# Reshaping a minibinder for an ArnR1-like winged helix protein

## The starting design

The starting design is an 88-residue minibinder that lays its first helix against a largely helical surface of its target, an ArnR1-like winged helix-turn-helix domain-containing protein. All structures and binding effects described here come from computation rather than experiment.

Target sequence: MKRSRLEIEMLILELIRDHYTPSYAMERYRGTLGTHIAQRANLSWKQLQKFIERFKMLGLIEETREVSSRARRSYVITEKGKLALDTYKYLKFLLGHTGDQ

Starting binder sequence: MSDDDDEVTVVLIEKLGEGKLNVRFTRVPKSELPEDAMSADDLIDLLMDFYLGEDKELFKAVLNAIADAMEEDDPERGARARAFARKQ

Predicted complex (target, then binder):
């Protein structure tokens, strides 16, 4: 079944909120690694960059400072981003129960 | 048997002008859906577009209109929707 744009967006935002990062990398990176987001959301790197740039413009996430010379990109969720995700989930609860498909 | 017997809940939103909306809940066969019909997922998409665009007044107006329509069939859910709109 095809995922909607919003569903993909909220999955990405949730992965960032949950700080999904392999345990061996957590002390080196303050945020969620972009490569792990792409992998978990089943997105190409190019697709992910479009979502990330939009989220940065909307103020939902911020790019974190790299601690290694590899220039790996990582992200943290902002308070605005947390509220957006919570709002989405509550709307799904309210409206998803209105008509069962 | 035709797919016409498969019904979905449709929320109809009409702009009346002066910042007023008319929102109705109805059940229609899938074959009778107008091309501008919105599913619950489409409505969530619309609401989130307003929310992310910081269109607070439109977000609240649509959500309150949805709450008004819900209250006829599901007063508790309608009250929850209205309370959520008030907090925004």
């Amino acid at each position: 079944m095809k995922r909607s744009r919003l569903e993909i967006e909220m999955l990405i935002l949730e992965l960032i909120r949950d700080h999904y990062t392999p345990s061996y990398a957590m002390e080196r990176y303050r945020g969620t690694l972009g490569t792990h987001i792409a992998q978990r959301a089943n997105l190409s790197w190019k697709q992910l960059q479009k979502f990330i740039e939009r989220f940065k413009m909307l103020g939902l996430i911020e790019e974190t400072r790299e601690v290694s010379s590899r220039a790996r990109r990582s992200y943290v969720i902002t308070e605005k981003g947390k509220l957006a995700l919570d709002t989405y989930k509550y709307l799904k609860f309210l409206l998803g129960h209105t008509g069962d498909q | 048997m035709s797919d016409d017997d498969d019904e979905v809940t449709v929320v109809l939103i009409e702009k009346l002008g002066e910042g007023k909306l008319n929102v109705r809940f109805t059940r229609v066969p899938k074959s009778e859906l107008p091309e501008d019909a919105m599913s619950a997922d489409d409505l969530i998409d619309l609401l989130m577009d307003f929310y992310l665009g910081e269109d607070k007044e439109l977000f609240k107006a649509v959500l309150n209109a949805i709450a008004d329509a819900m209250e006829e069939d599901d007063p508790e859910r309608g009250a929850r929707a209205r309370a959520f709109a008030r907090k925004q």

Target residues are always marked as such; all others belong to the binder. On helix 1, Leu43, Ile44, Leu47 and Met48 cover a hydrophobic patch formed by target Leu6, Thr87, Tyr88, Leu91 and Leu95. Tyr51 meets target Ala84 and Thr87, and Leu52 meets target Leu60. At the edges, Asp41 and Glu54 form salt bridges with target Lys92 and Lys80, respectively. Strand 2 and helices 2 and 3 add contacts toward the target's C-terminus.

Each round makes replacements in the parent sequence, the best design so far, and is judged against it.

## Round 1: F25V/M48Q

F25V/M48Q scores far below the parent sequence. Phe25, on strand 2, originally rests against target Thr98, while Met48 nestles among target Leu6, Thr87, Tyr88 and Leu91. The variant cannot be placed reliably. Burying a polar amide at position 48 is a plausible cost, although the smaller valine may contribute.

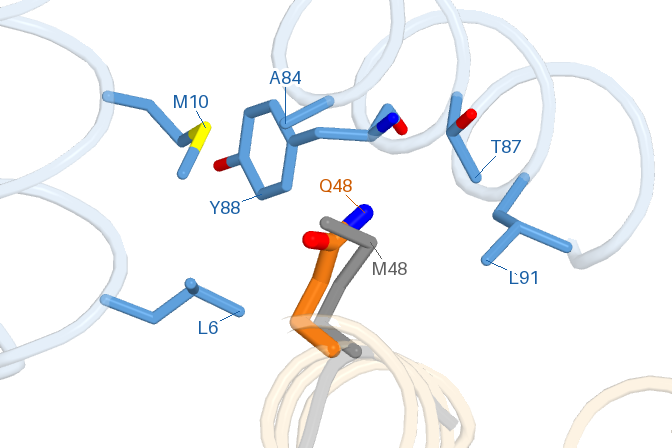
M48Q is shown with the old side chain in gray, the new one in orange, and target Leu6, Met10, Ala84, Thr87, Tyr88 and Leu91 in blue. In every panel, a dashed line is a polar contact in that particular model; the text counts only contacts that most of the models share.

## Round 2: L43D/D45W

With L43D/D45W, predicted affinity decreases sharply. The binder sits differently: position 43 loses target Leu95, and position 45 trades target Leu6 for a glancing contact with target Arg70. A carboxylate is probably a poor neighbor for leucine, and tryptophan may be too bulky for the original arrangement.

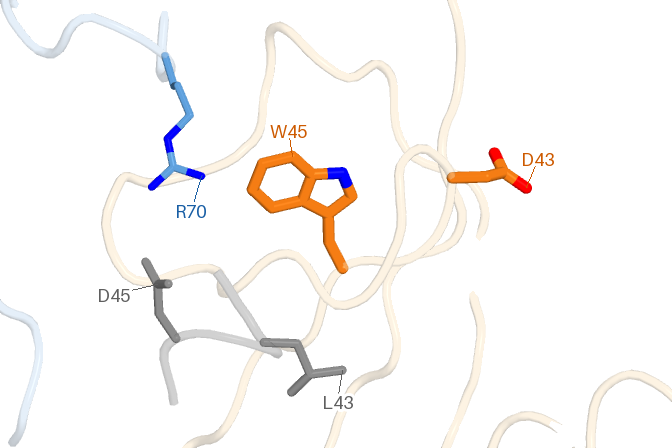
D45W and L43D appear with target Arg70, the old binder overlaid on the new pose.

## Round 3: L43A/M48K/R77K

L43A/M48K/R77K is predicted to be very harmful. No dependable arrangement emerges. Alanine shortens the side chain that reaches target Leu95, and Lys48 would bring charge into the hydrophobic patch. Arg77, on helix 3, originally hydrogen-bonds to the backbone of target Leu94, so all three replacements disturb existing contacts.

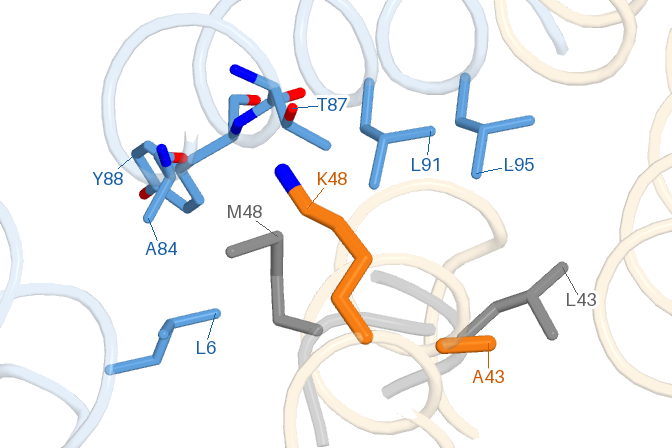
M48K and L43A are overlaid on the earlier pose, with target Leu6, Tyr88, Leu91 and Leu95.

## Round 4: L43F/R80M

The L43F/R80M variant is far inferior by the score. Phe43 retains the contact with target Leu95, while Met80, on helix 3, keeps target Phe93 and adds target Tyr90. These contacts do not explain the decline.

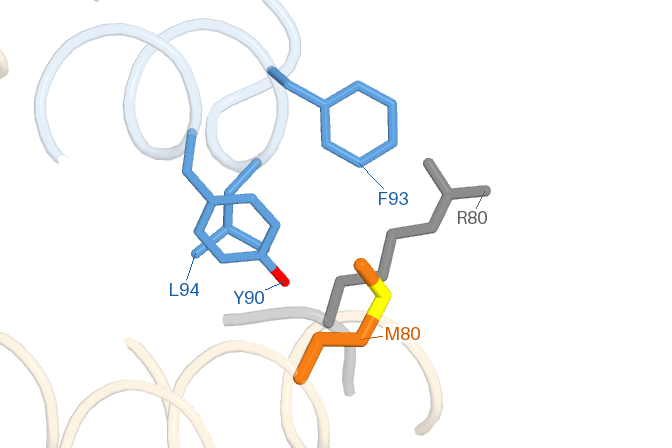
R80M is shown with target Tyr90, Phe93 and Leu94.

## Round 5: F25A/R77L

F25A/R77L is predicted to be roughly harmless, and the parent sequence stays. Ala25 lets go of target Thr98. Leu77 gives up the backbone hydrogen bond and the contact with target His97, leaning on target Leu94 instead. Either the old contacts matter little, or their loss is offset, perhaps because Asp41 no longer lies near the like-charged target Glu7. Tolerance of alanine at position 25 also points toward M48Q as the main problem in round 1.

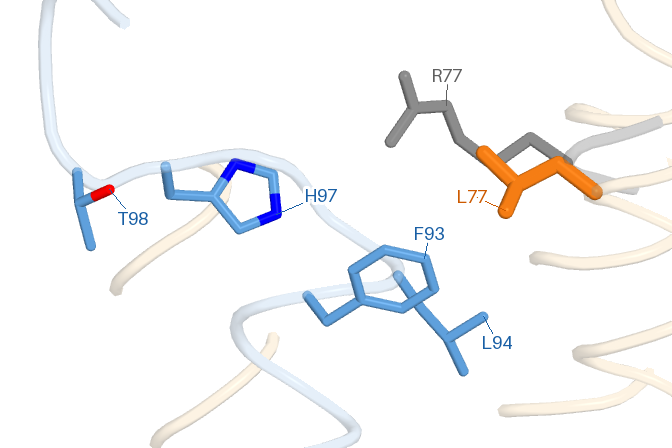
R77L is shown with target Phe93, Leu94, His97 and Thr98.

## Round 6: A40L/D42Q/R77K

A40L/D42Q/R77K is predicted to boost binding and becomes the parent sequence. On helix 1, Leu40 grazes target Leu95, as alanine does, and also target Thr98; position 42 has no lasting contact before or after. Lys77 loses arginine's hydrogen bond and only brushes the target, while the unchanged Ala81 settles against target Leu94. Extra nonpolar contact may help, but no single replacement can be credited.

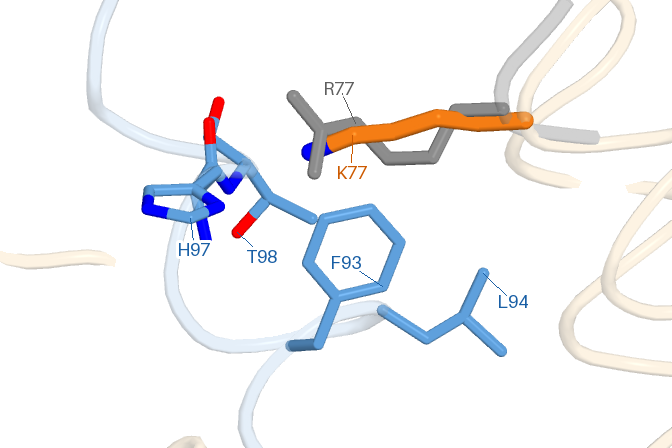
R77K appears with target Phe93, Leu94, His97 and Thr98.

## Round 7: L40Y/D41S/F84N

Predicted affinity decreases steeply with L40Y/D41S/F84N. The binder's position becomes uncertain. Serine cannot reproduce the salt bridge from Asp41 to target Lys92, and tyrosine adds bulk at a lightly engaged site. On helix 3, asparagine removes the Phe84 ring that covers target Thr87 and Tyr90, plausibly a substantial loss of nonpolar surface.

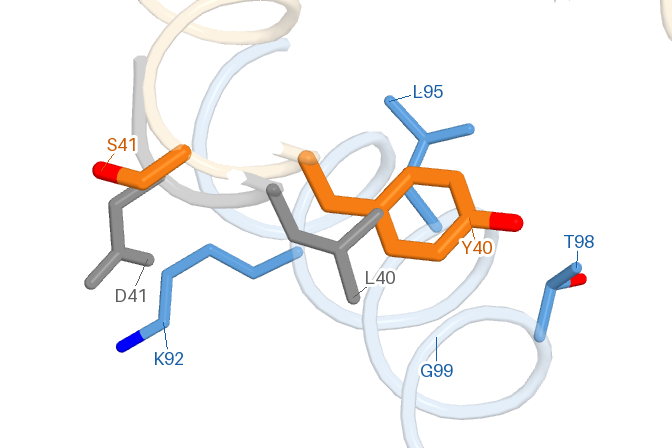
L40Y and D41S are shown with target Lys92, Leu95, Thr98 and Gly99.

## Round 8: I44F/M48Q/F59H

I44F/M48Q/F59H scores far below the parent sequence. Ile44 normally fits among target Tyr88, Leu91, Lys92 and Leu95, and Phe59, on helix 2, skims target Thr87 and Leu91. The variant yields no trustworthy complex. A rigid ring at 44 may crowd the interface just as Gln48 and His59 make it more polar.

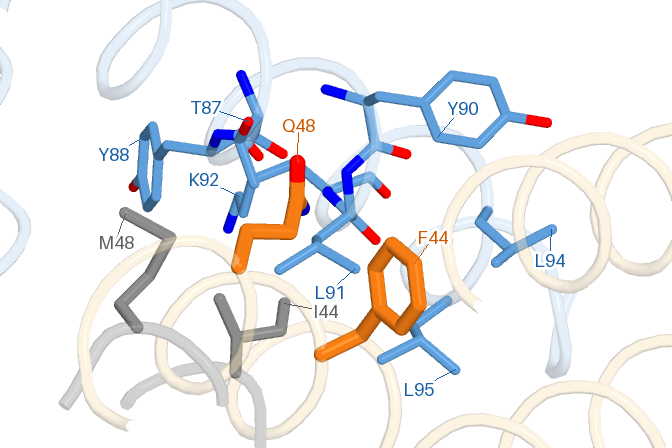
I44F and M48Q are overlaid on the earlier pose, with target Thr87, Tyr88, Leu91, Lys92 and Leu95.

## Round 9: L40W/M48Q/F59Y

L40W/M48Q/F59Y is predicted to diminish binding greatly. Larger aromatics replace two side chains that contact the target only lightly, and the new contacts cannot be assigned. Every variant containing Gln48 has fared badly, which suggests that the hollow beside target Tyr88 and Leu91 needs a nonpolar occupant.

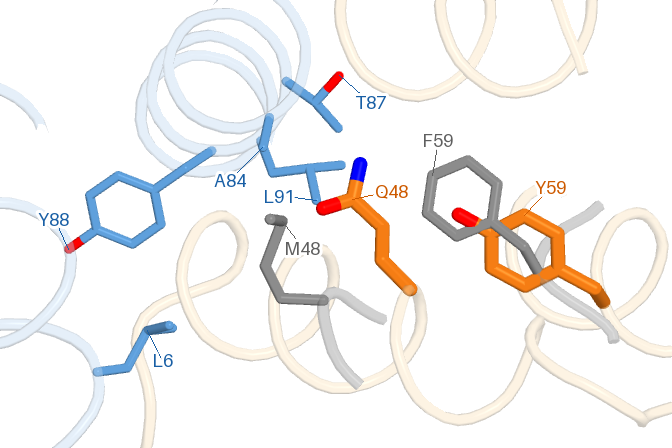
M48Q and F59Y are overlaid on the earlier pose, with target Leu6, Ala84, Thr87, Tyr88 and Leu91.

## Round 10: I66V/F84V

By the score, I66V/F84V is inferior. Position 66, on helix 2, remains at the fringe of target Leu95. Val84 keeps target Tyr90 but no longer reaches target Thr87. Nearby, Met48 loses target Leu91 and Ala81 loses target Leu94, while Leu63 and Arg80 pick up those respective partners. Valine seems too small to span the surface that phenylalanine covers.

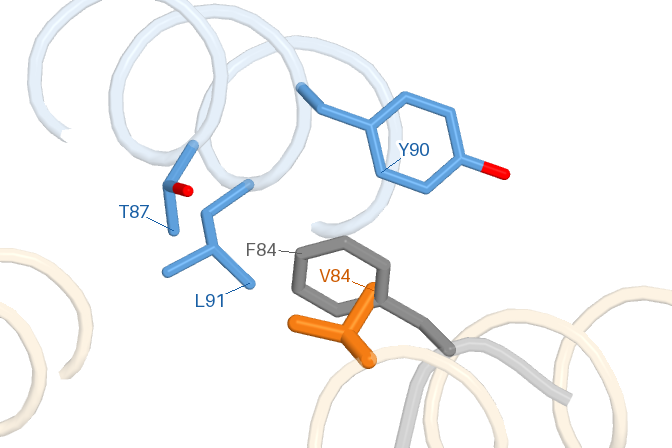
F84V is shown with target Thr87, Tyr90 and Leu91.

## Round 11: I44A/L52D/A81F

I44A/L52D/A81F is predicted to be strongly harmful. Without a reliable placement, only the old contacts offer clues. Alanine would leave a gap beside target Tyr88 and Leu91, aspartate would set a charge against target Leu60, and phenylalanine may not fit where Ala81 meets target Leu94.

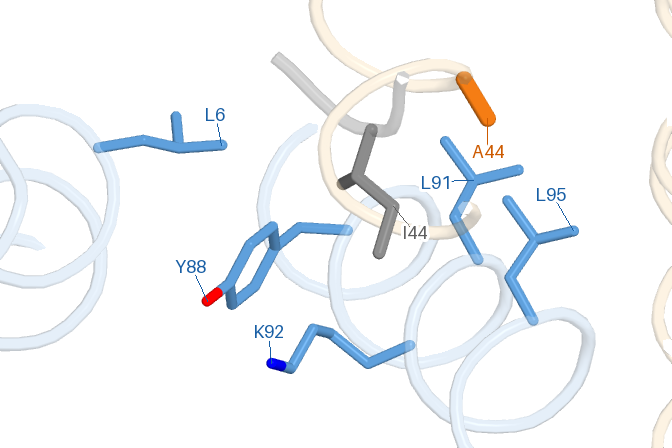
I44A is overlaid on the earlier pose, with target Leu6, Tyr88, Leu91, Lys92 and Leu95.

## Round 12: R27E/M48L

With R27E/M48L, predicted affinity decreases greatly. The complex is again poorly defined. Leucine preserves hydrophobicity, so the hollow between target Leu6 and Leu91 may also require methionine's flexible, unbranched shape. Arg27, on strand 2, only grazes target Gly99, but its charge reversal cannot be excluded as a cause.

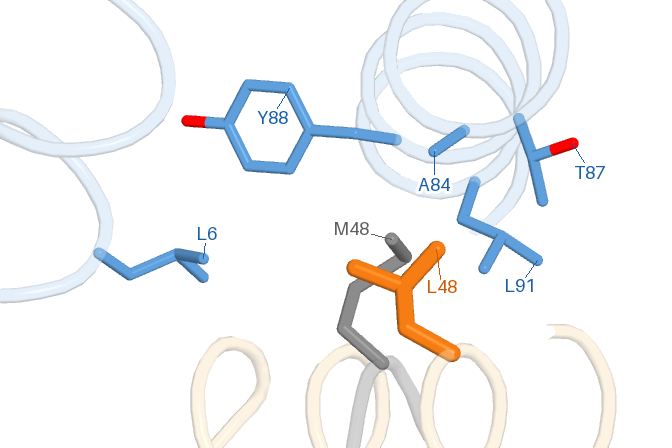
M48L is shown with target Leu6, Ala84, Thr87, Tyr88 and Leu91.

## Round 13: V8T/D45E

V8T/D45E is superior by the score, and both replacements are carried forward. Glu45 keeps aspartate's contact with target Leu6 and adds a salt bridge to target Arg5, probably because its extra methylene extends the carboxylate's reach. Leu40 also gains target His97. Position 8, on strand 1, has no consistent target partner in either form, making Glu45 the likelier, though unproven, contributor.

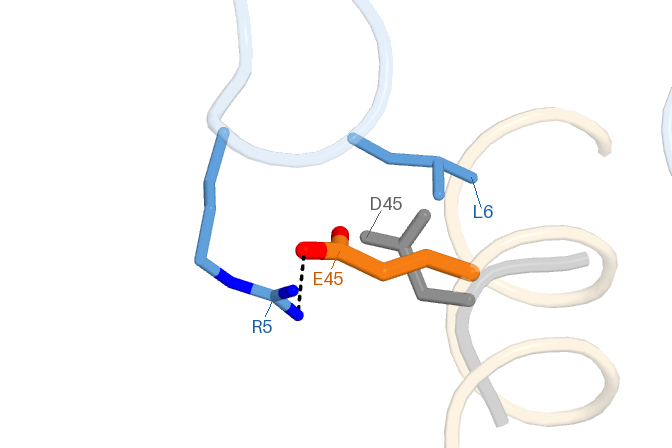
D45E is shown with target Arg5 and Leu6.

## Round 14: E45K/E54I

E45K/E54I is predicted to diminish binding severely. Lys45 loses the salt bridge to target Arg5 and only just reaches target Leu6. In the loop after helix 1, Ile54 abandons the salt bridge to target Lys80 and finds no other partner. These basic target residues appear to favor acidic neighbors.

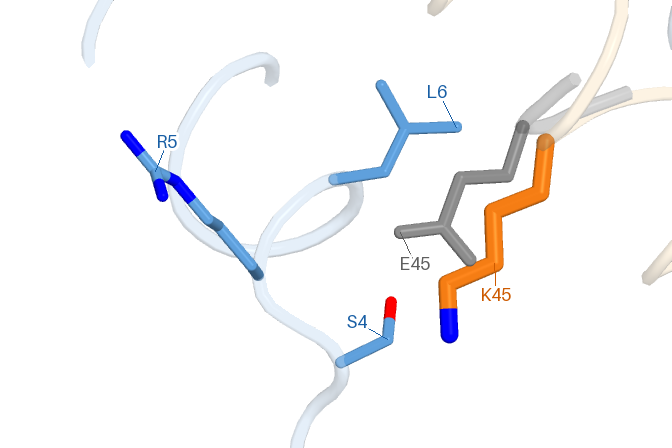
E45K is shown with target Ser4, Arg5 and Leu6.

## Round 15: L40I/E45S/L52E

The L40I/E45S/L52E variant scores far below the parent sequence. Its placement is unresolved. Serine removes the charge paired with target Arg5, and isoleucine reshapes the side chain lying against target His97 and Thr98. Glu52, like Asp52 earlier, would offer a carboxylate to nonpolar target Leu60, a likely mismatch.

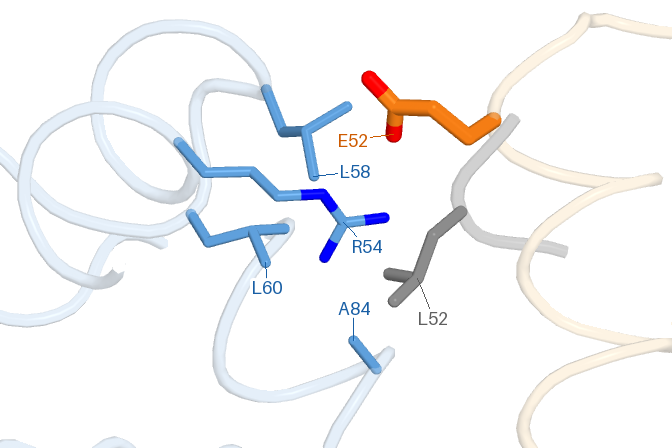
L52E is overlaid on the earlier pose, with target Arg54, Leu58, Leu60 and Ala84.

## Round 16: L43Y/F59L/K77E

L43Y/F59L/K77E is predicted to be highly harmful. Tyr43 still meets target Leu95, and Leu59 sits more firmly against target Thr87 and Leu91. Glu77 replaces lysine's faint contacts with a hydrogen bond to target Tyr90 and packing against target Phe93 and Leu94. However, the binder shifts, separating Leu40, Met70 and Ala81 from target His97, Leu95 and Leu94, respectively. The contacts give no clear explanation, though round 4 also puts an aromatic ring at 43.

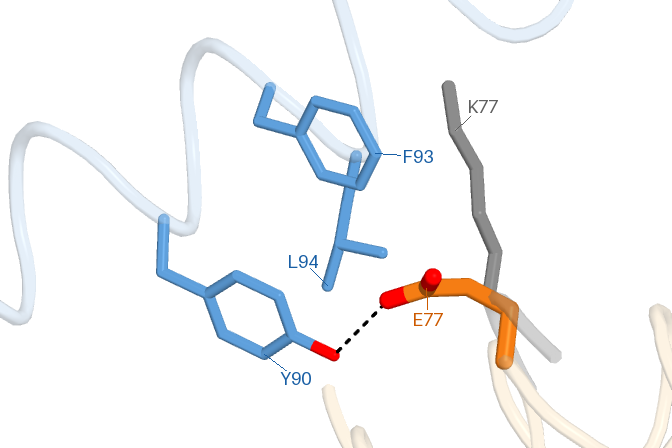
K77E appears with target Tyr90, Phe93 and Leu94, the old binder overlaid on the new pose.

## Round 17: E45D/R80S

E45D/R80S scores about level with the parent sequence, which is retained. Asp45 keeps target Leu6 but loses the salt bridge to target Arg5. Where Arg80 makes only marginal contacts, Ser80 hydrogen-bonds to target Tyr90, which also gains a backbone hydrogen bond with Ala81. These gains may compensate, or the salt bridge may be worth little provided position 45 stays acidic.

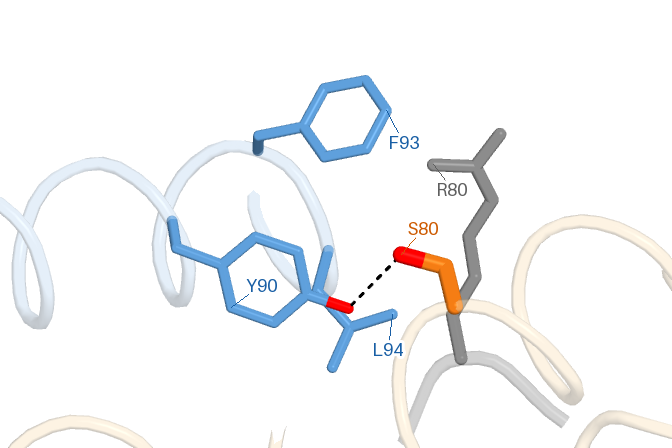
R80S is shown with target Tyr90, Phe93 and Leu94.

## Round 18: I44M/F84Y

Predicted affinity decreases with I44M/F84Y. Met44 retains isoleucine's partners and adds target Leu6, while Tyr84 keeps target Tyr90 but loses target Thr87. Met48 also loses target Leu91. Both losses occur in round 10 as well, suggesting that precise fit here matters more than side-chain size alone.

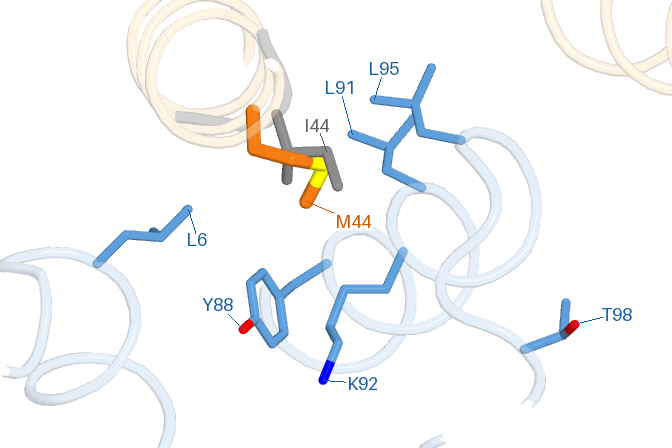
I44M is shown with target Leu6, Tyr88, Leu91, Lys92, Leu95 and Thr98.

## The resulting design

The best design is that of round 13, carrying V8T/A40L/D42Q/D45E/R77K. It scores above the starting design, and its interface is predicted with confidence.

Final binder sequence: MSDDDDETTVVLIEKLGEGKLNVRFTRVPKSELPEDAMSLDQLIELLMDFYLGEDKELFKAVLNAIADAMEEDDPEKGARARAFARKQ

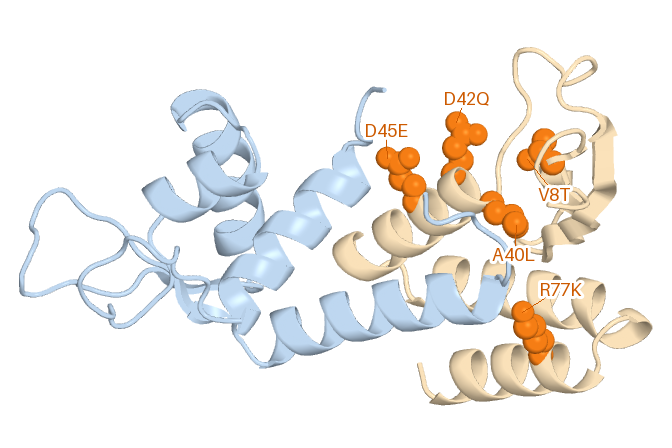
The whole final complex shows the target in pale blue, the binder in pale orange, and the side chains that differ from the start as orange spheres.

## What this target wants from a binder

The predictions favor a closely fitted hydrophobic face on helix 1. Ile44 and Met48 form its center against target Tyr88 and Leu91, supported by Leu43, Leu47, Tyr51 and Leu52. Met70 and the small Ala81 cover target Leu94, and phenylalanine at 84 spans target Thr87 and Tyr90.

At the rim, they favor acidic side chains: Glu45 and Asp49 pair with target Arg5, and Glu54 with target Lys80. Positions 25 and 77 appear more tolerant, accepting alanine and leucine, respectively.

The models argue against polar or charged residues at 48 and 52, replacing Leu43 with a small, acidic or aromatic residue, reshaping 44, 48 or 84, and removing the rim's negative charges. Because every round combines replacements, each of these positional preferences remains an inference.